Fitting a nanobody to a greasy patch on a polyketide cyclase

How does a binder get a specific hold on a surface made mostly of hydrocarbon? Nonpolar side chains offer few directional bonds, so recognition rests heavily on shape. That is the problem posed by this site on a polyketide cyclase from Chloroflexota, where a helical stretch lies beside strands and loops. Every structure here is computed, and every change in binding is a model's judgement of a predicted interface, not a measurement.

Target sequence: MADYQFVTIWRVEAAIEDVWDAIYDSLKWPQWWQSVAKVTEIEAGDENGLGSVRRYEWTTRLPYTLAFDMRVTRIERPNILEGEAFGELTGTGLWEFTADDGHTMVKYTWRVRTTKTWMNILAPIARPVFAWNHNAVMQDGAVGLAKILDADVEVIEA

Starting nanobody: QVQLVESGGGLVQAGGSLRLACIASGRITEGYIMAWFRQAPGKEREFVAAIALLLGITYYGESVKGRFTISRDNAKNTVYLQMNRLKPEDTAVYFCAAFLPAPGYVKDPDELEFWGQGTQVTVSS

Folding the sequences together gives this model.
């Protein structure tokens, strides 16, 4: 069983609350995040959104559509948003937001496991391909975020 | 429909060289990992070498590292395995395969994994 982890850092020239609101409102991601085809609310969480479940459908650079459900497991506005992926994909997504000298630093950590046999055998060569595809998705997100916030967004290599 | 056809197998003396080719027809895109596996009689299929088409990076099984080289022809849908300093234990049916890396569920699973029919390589002592 192979584990994959990807870290992306965005430096956003916008207020932390505006950045948080854009990321938190994932039902609107398809309107600005090119790689996101659809987001559907499956289950509402509590008054603060904890425990909510949303289904994400991604169009990637690879010739397939990736779909998974995420349950929100941690919310500390405006600094931390965490969820667990479940179904045919198991993993965690962690968003960390920090105000820094007039900018917002956003760190996204995506950890995922797969059970496909050949991906375990070929993990050393599959990991770079996955990294490339994931980074393309996150670059698309940075471009879209810059447009909706009317702000510069720089992708910083982790 | 993607089809993989191997060629270049045969009988060769120990210490010799052989070059296998894998010709892909159909929709093999740059996102695929192309690989060679081999299977000797009574043994399980063993990983030999792989190339990620998009990145051009290569990966080798320990038993062939330094002796075998995988490469691709960008103008043709072809991947090669150059096998040098062959040993009798390299005797096997060699299979070409193509894999589309996906971390979980995908809507079109038929496009994830393709195998050729294999070509026999026999190394005599």
């Amino acid at each position: 069983m192979a584990d994959y982890q990807f870290v992306t850092i965005w430096r956003v020239e916008a207020a932390i609350e505006d950045v948080w609101d854009a990321i938190y409102d994932s039902l609107k991601w398809p309107q600005w995040w090119q790689s996101v085809a659809k987001v559907t609310e499956i289950e509402a969480g509590d008054e603060n959104g904890l425990g909510s479940v949303r289904r994400y459908e991604w169009t990637t650079r690879l010739p397939y559509t990736l779909a998974f459900d995420m349950r929100v497991t941690r919310i500390e506005r405006p600094n931390i948003l965490e969820g667990e992926a479940f179904g045919e994909l198991t993993g965690t997504g962690l968003w960390e937001f920090t105000a820094d000298d007039g900018h917002t630093m956003v760190k996204y950590t995506w950890r995922v496991r797969t059970t496909k046999t050949w991906m375990n055998i070929l993990a050393p060569i599959a990991r770079p391909v996955f990294a490339w595809n994931h980074n393309a998705v996150m670059q698309d997100g940075a471009v879209g975020l810059a447009k909706i916030l009317d702000a510069d967004v720089e992708v910083i290599e982790a | 429909q993607v089809q993989l056809v191997e060629s270049g197998g045969g009988l060769v003396q120990a210490g010799g060289s052989l070059r296998l080719a894998c010709i892909a027809s159909g929709r093999i895109t740059e996102g695929y990992i192309m690989a060679w596996f081999r299977q000797a009689p009574g043994k399980e299929r063993e990983f030999v070498a792989a190339i990620a088409l998009l990145l051009g990076i290569t990966y080798y099984g320990e038993s062939v590292k330094g002796r075998f080289t995988i490469s691709r022809d960008n103008a043709k849908n072809t991947v090669y395995l150059q096998m040098n300093r062959l040993k009798p234990e390299d005797t096997a049916v060699y299979f070409c395969a193509a894999f589309l890396p996906a971390p979980g569920y995908v809507k079109d699973p038929d496009e994830l994994e393709f195998w050729g029919q294999g070509t026999q390589v026999t190394v005599s002592s």

Residues are numbered sequentially along each chain, not by an antibody scheme. Mutations are always in the binder, and each variant is compared with the parent, the best design so far.

Binder I33 in CDR1 packs against target I125, A126 and V129, and binder F99 in CDR3 against target W118 and L122. Is the I33R/F99M variant affinity-enhancing, affinity-reducing or neutral?

Prediction: Strongly affinity-reducing. The model finds no convincing way to dock it. A charged arginine facing a nonpolar helix is a plausible cause, though F99M may share the blame.

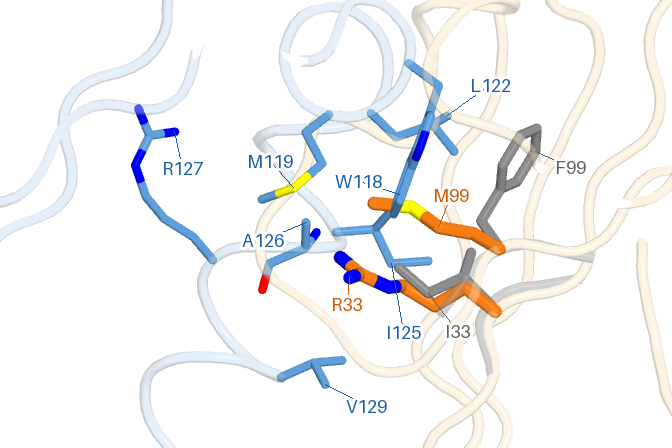
I33R and F99M laid onto the parent's pose near target W118, L122, I125 and V129, with old side chains gray, new ones orange and target residues blue. These views use one predicted model apiece and draw its polar contacts as dashes; a bond that most other predictions lack is treated as absent in the text.

Binder P103 in CDR3 touches target L66, L89 and F130. Can you tell whether P103L improves affinity?

Prediction: Yes, affinity improves. Leucine keeps target L89 and F130 and, giving up L66, reaches Y4, F6, V112, T114 and M119. It seems to fill a hydrophobic pocket that proline only skims. Binder K107 also gains a backbone hydrogen bond with target T65. This variant becomes the parent.

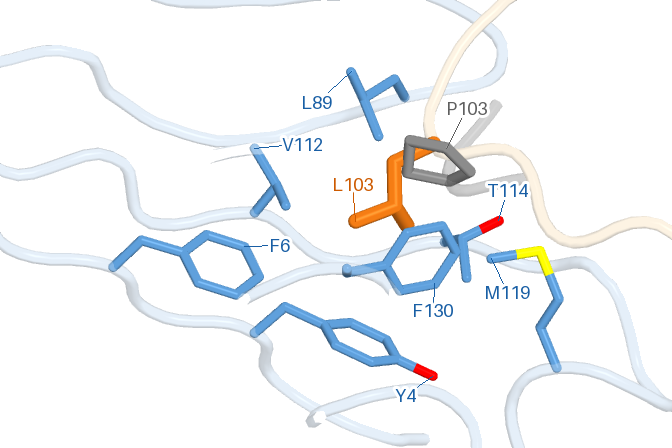
P103L among target Y4, F6, L89, V112, T114, M119 and F130.

Binder F99 rests on target W118 and L122. Would F99I alone tighten or loosen the grip?

Prediction: Neither, likely. Isoleucine keeps W118 but loses L122, and a few other contacts slip, so the aromatic ring appears dispensable. The parent keeps F99.

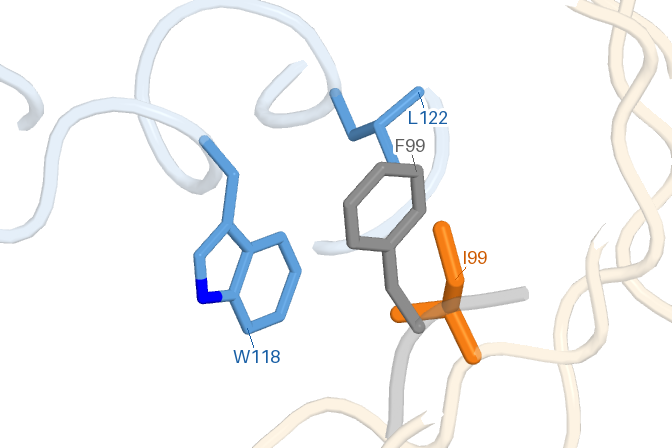
F99I beside target W118 and L122.

Binder I51 in CDR2 grazes target I125, while binder G104 in CDR3 brushes target L66, A67, E88, L89 and K116. How would you classify I51F/G104N?

Prediction: Affinity-reducing. F51 remains peripheral, while N104 presses against target L66, F68 and L89. Burying a polar amide there may be costly, but the two mutations cannot be separated. Neither is kept.

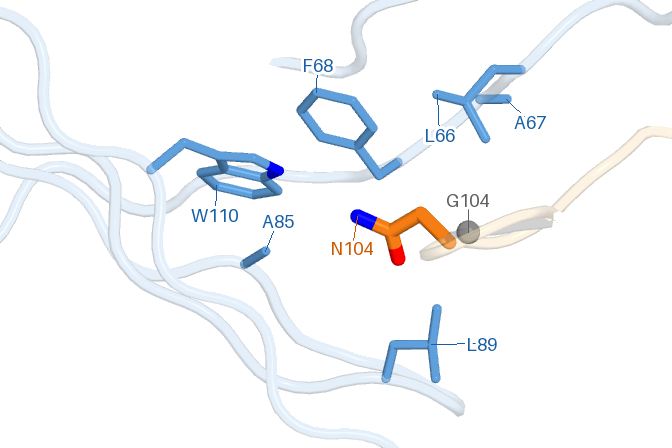
G104N near target L66, A67, F68 and L89.

Binder Y105 in CDR3 lies against target A67, and their backbones share a hydrogen bond. Does Y105A improve affinity?

Prediction: No, affinity is about steady. The packing on A67 goes, as does the salt bridge from binder K107 to target E57, but the backbone bond survives. The main chain probably matters more here than the ring. The parent is unchanged.

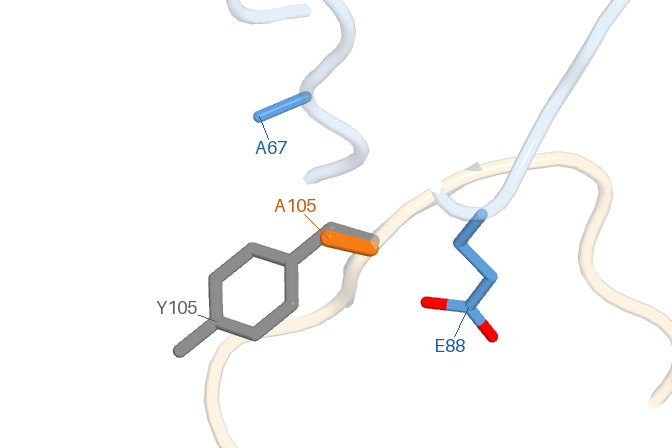
Y105A beside target A67 and E88.

Binder G31 in CDR1 scarcely reaches target L62 and P63, and binder A52 in CDR2 sits on target I125. Would G31Y/A52S tighten or loosen the hold?

Prediction: Tighten it. Y31 packs on target L62, P63 and W132, S52 still meets I125, and the backbone of binder G104 gains a hydrogen bond to target K116. A ring covering bare nonpolar surface is an attractive explanation, although serine's share is unknown. Both mutations carry forward.

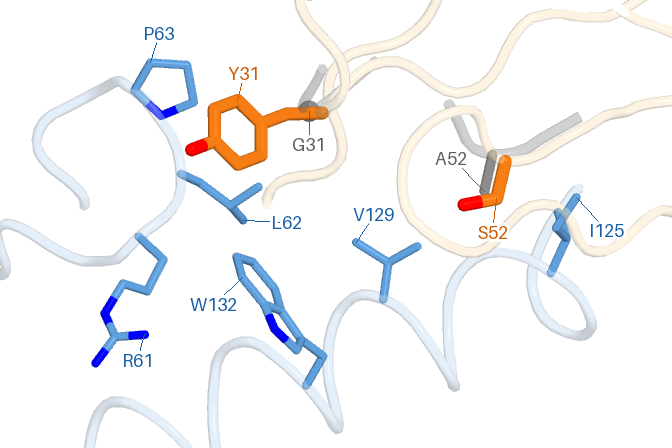
G31Y and A52S with target L62, P63, I125 and W132.

Binder P101 in CDR3 packs on target M119 and F130, and its backbone hydrogen-bonds to target Y64. Classify P101R as enhancing, reducing or neutral.

Prediction: Strongly affinity-reducing, with no reliable bound arrangement. A long, charged chain probably fits poorly in a nonpolar space suited to proline's compact ring.

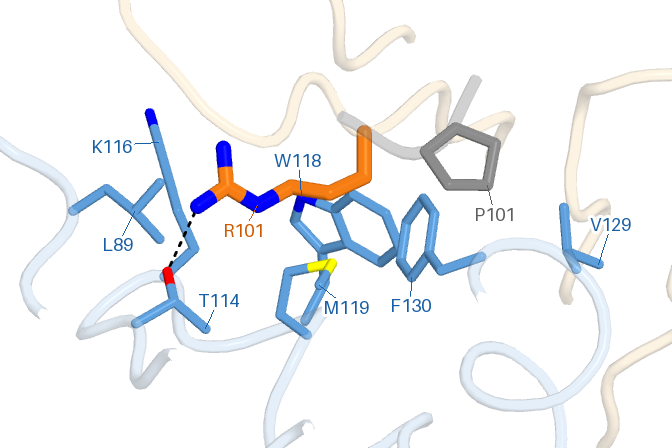
P101R near target W118, M119, V129 and F130.

Take P101 again, along with binder L103, which sits among target Y4, F6, L89, T114, M119 and F130. Does P101E/L103I improve affinity?

Prediction: No, affinity drops sharply. E101 keeps the bond to target Y64 but sets a carboxylate against V129 and F130. I103 picks up target V112 while losing F6, L89 and T114. The misplaced charge, the altered pocket fit or both could be responsible.

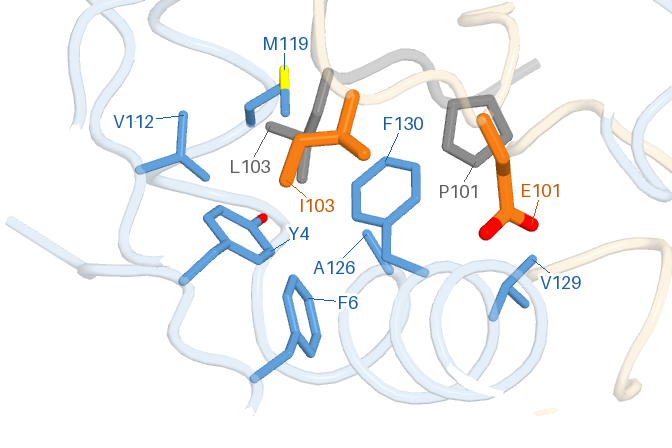
P101E and L103I among target Y4, F6, V112, M119, V129 and F130.

Would P101M, an uncharged replacement for the proline against target M119 and F130, tighten or loosen the grip?

Prediction: Loosen it, though less than the charged variants do. Methionine retains the Y64 bond and F130, trading M119 for V129. Hydrophobicity alone seems insufficient, and proline's small size or its stiffening of the loop may be what counts. P101 stays.

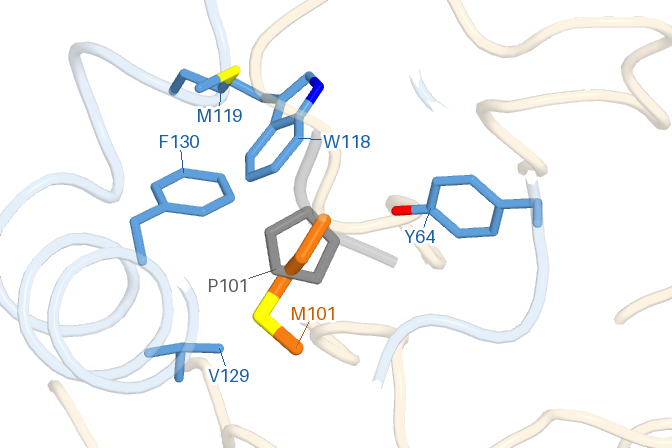
P101M near target Y64, M119, V129 and F130.

Binder Y59 in CDR2 covers target P124 and I125, and P101 still faces M119 and F130. In which class does Y59M/P101R belong?

Prediction: Strongly affinity-reducing, again without a trustworthy docked structure. P101R does this by itself, so the variant says little about Y59M.

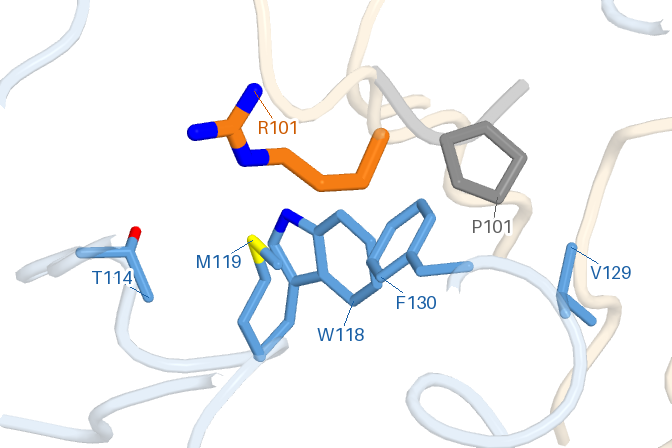
P101R near target T114, W118, M119, V129 and F130.

Binder L55 in CDR2 leans on target P128 and V129. Does L55G improve affinity?

Prediction: No, affinity drops. Glycine makes no lasting contact with the target. Removing the leucine probably uncovers part of the helix, and may also slacken the binder's loop. The parent keeps L55.

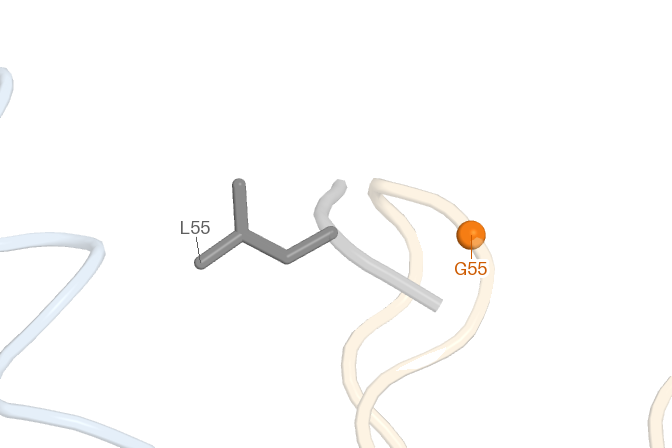
L55G, with the parent laid onto the variant's pose and no target residue near enough to draw.

Neither binder L53 in CDR2 nor binder P109 in CDR3 touches the target consistently. Would L53E/P109L tighten or loosen the hold?

Prediction: Tighten it. Both new residues also stay off the target. Binder L103 regains target V112, and the bond from binder G104 to target K116 disappears. These contacts do not explain the gain, and an effect on loop shape is only a guess. Both mutations join the parent.

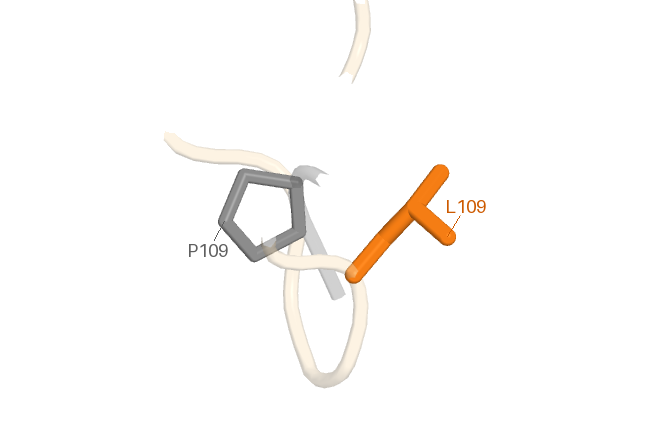
P109L, with no target residue near enough to draw.

Binder T58 in CDR2 only grazes target I125. Is T58S enhancing, reducing or neutral?

Prediction: Neutral. Serine grazes I125 in the same way, so the lost methyl group probably contributes little. The parent keeps T58.

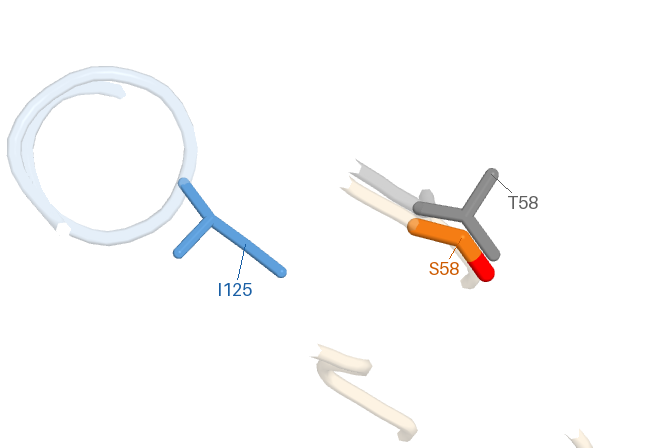
T58S beside target I125.

Binder Y59 packs on target P124 and I125, and binder V106 in CDR3 on target Y64. Does Y59W/V106Y improve affinity?

Prediction: No, affinity falls steeply. W59 holds P124 but loses I125, while Y106 stays on Y64. A new hydrogen bond from binder D108 to target T65 does not compensate. Either larger side chain may disturb a close fit.

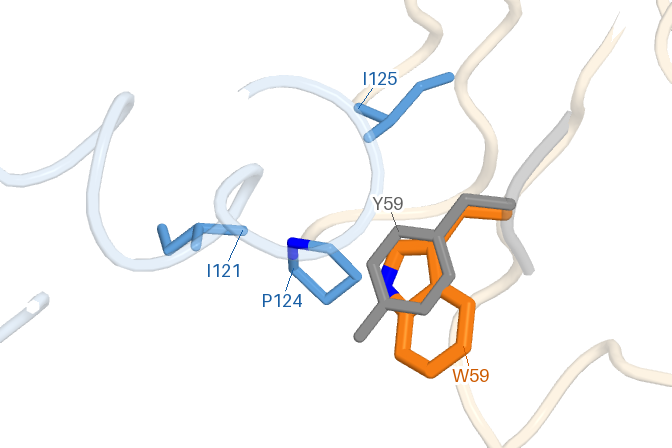
Y59W near target I121, P124 and I125.

Binder T58 lies at the edge of target I125, and binder G104 lightly touches target L66, A67 and L89. Would T58V/G104I tighten or loosen the grip?

Prediction: Loosen it. V58 remains marginal. I104 packs on target L66 and F68, but binder A102 comes off target Y64. Since variants carrying polar and nonpolar replacements both do worse, glycine's small size or backbone freedom may matter, though each includes a second mutation.

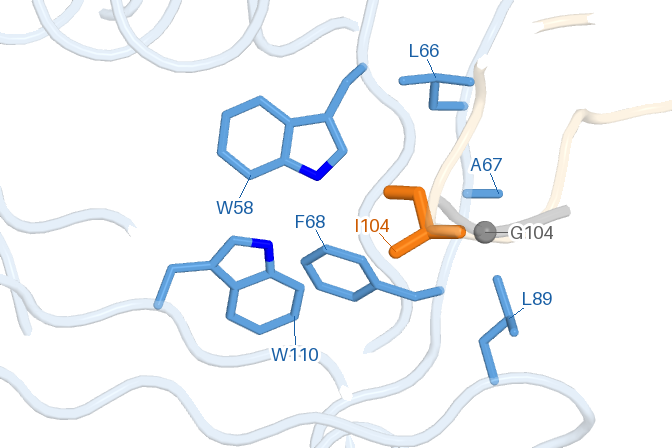
G104I near target L66, A67, F68 and L89.

Binder Y31 rests on target L62 and P63, and binder A50 in CDR2 on target I125. How would you classify Y31I/A50L?

Prediction: Strongly affinity-reducing. I31 has no stable contact, and L50 meets target L122 instead of I125. Binder I33, S52 and L55 also lose contacts along the helix. Leucine may wedge the surfaces apart, but the missing tyrosine could matter as much.

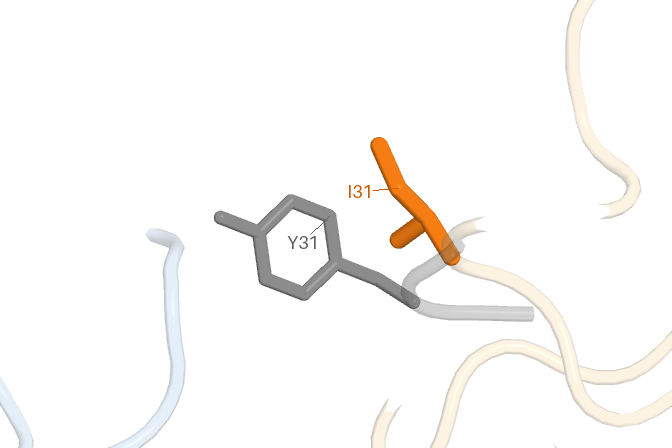
Y31I, with the parent laid onto the variant's pose and no target residue near enough to draw.

Binder I33 packs on target I125 and A126, and binder L54 in CDR2 on target W132. Does I33G/L54F improve affinity?

Prediction: No, affinity drops sharply. G33 loses touch with the target, and F54 shifts from W132 to L62 and P63. A gap over the helix is a likely cost, though neither mutation is tested alone.

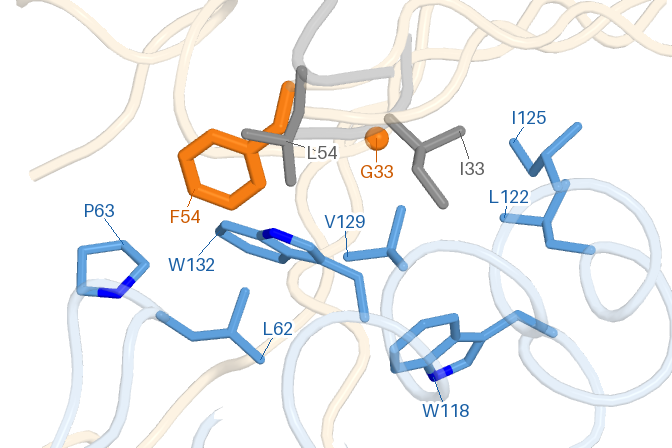
I33G and L54F with target L62, P63, I125, V129 and W132.

The best design overall carries G31Y, A52S, L53E, P103L and P109L. It is predicted to bind far better than the starting nanobody, and its modelled interface is a confident one.

Final sequence: QVQLVESGGGLVQAGGSLRLACIASGRITEYYIMAWFRQAPGKEREFVAAISELLGITYYGESVKGRFTISRDNAKNTVYLQMNRLKPEDTAVYFCAAFLPALGYVKDLDELEFWGQGTQVTVSS

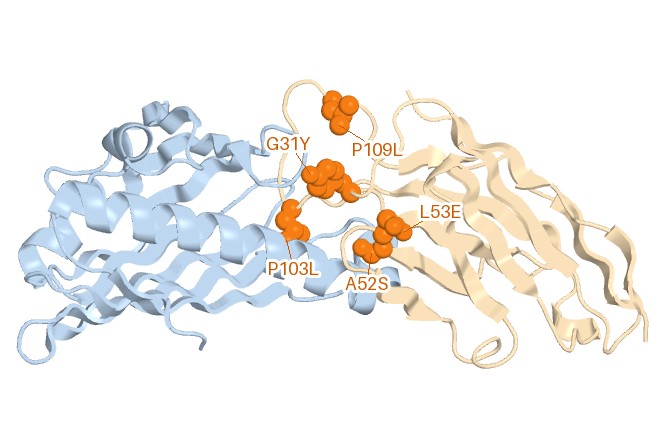
The final complex, with the target pale blue, the binder pale orange and side chains that differ from the start as orange spheres.

What does this target want? The predictions favor closely fitted nonpolar cover for its helical stretch. Binder F37, F47 and F99 cover target W118, I121 and L122 between them, while binder I33, L54, L55, I57 and Y59 cover the surface from target P124 to W132. Small residues at binder 50 and 52 sit against target I125. In CDR3, the clearest preferences are leucine at 103, for the pocket lined by target Y4, L89, V112, M119 and F130, and proline at 101. Backbone hydrogen bonds to target Y64, T65 and A67 accompany this packing.

With less certainty, because the evidence comes from paired mutations, the predictions favor tyrosine at binder 31 over target L62 and P63, glycine at 104, and E53 with L109 away from the contact surface. They tolerate F99I, Y105A and T58S. They disfavor replacing P101, especially with a charge, and stripping the side chain from 55. They also suggest avoiding arginine or glycine at 33 and added bulk at 50, 59 or 106.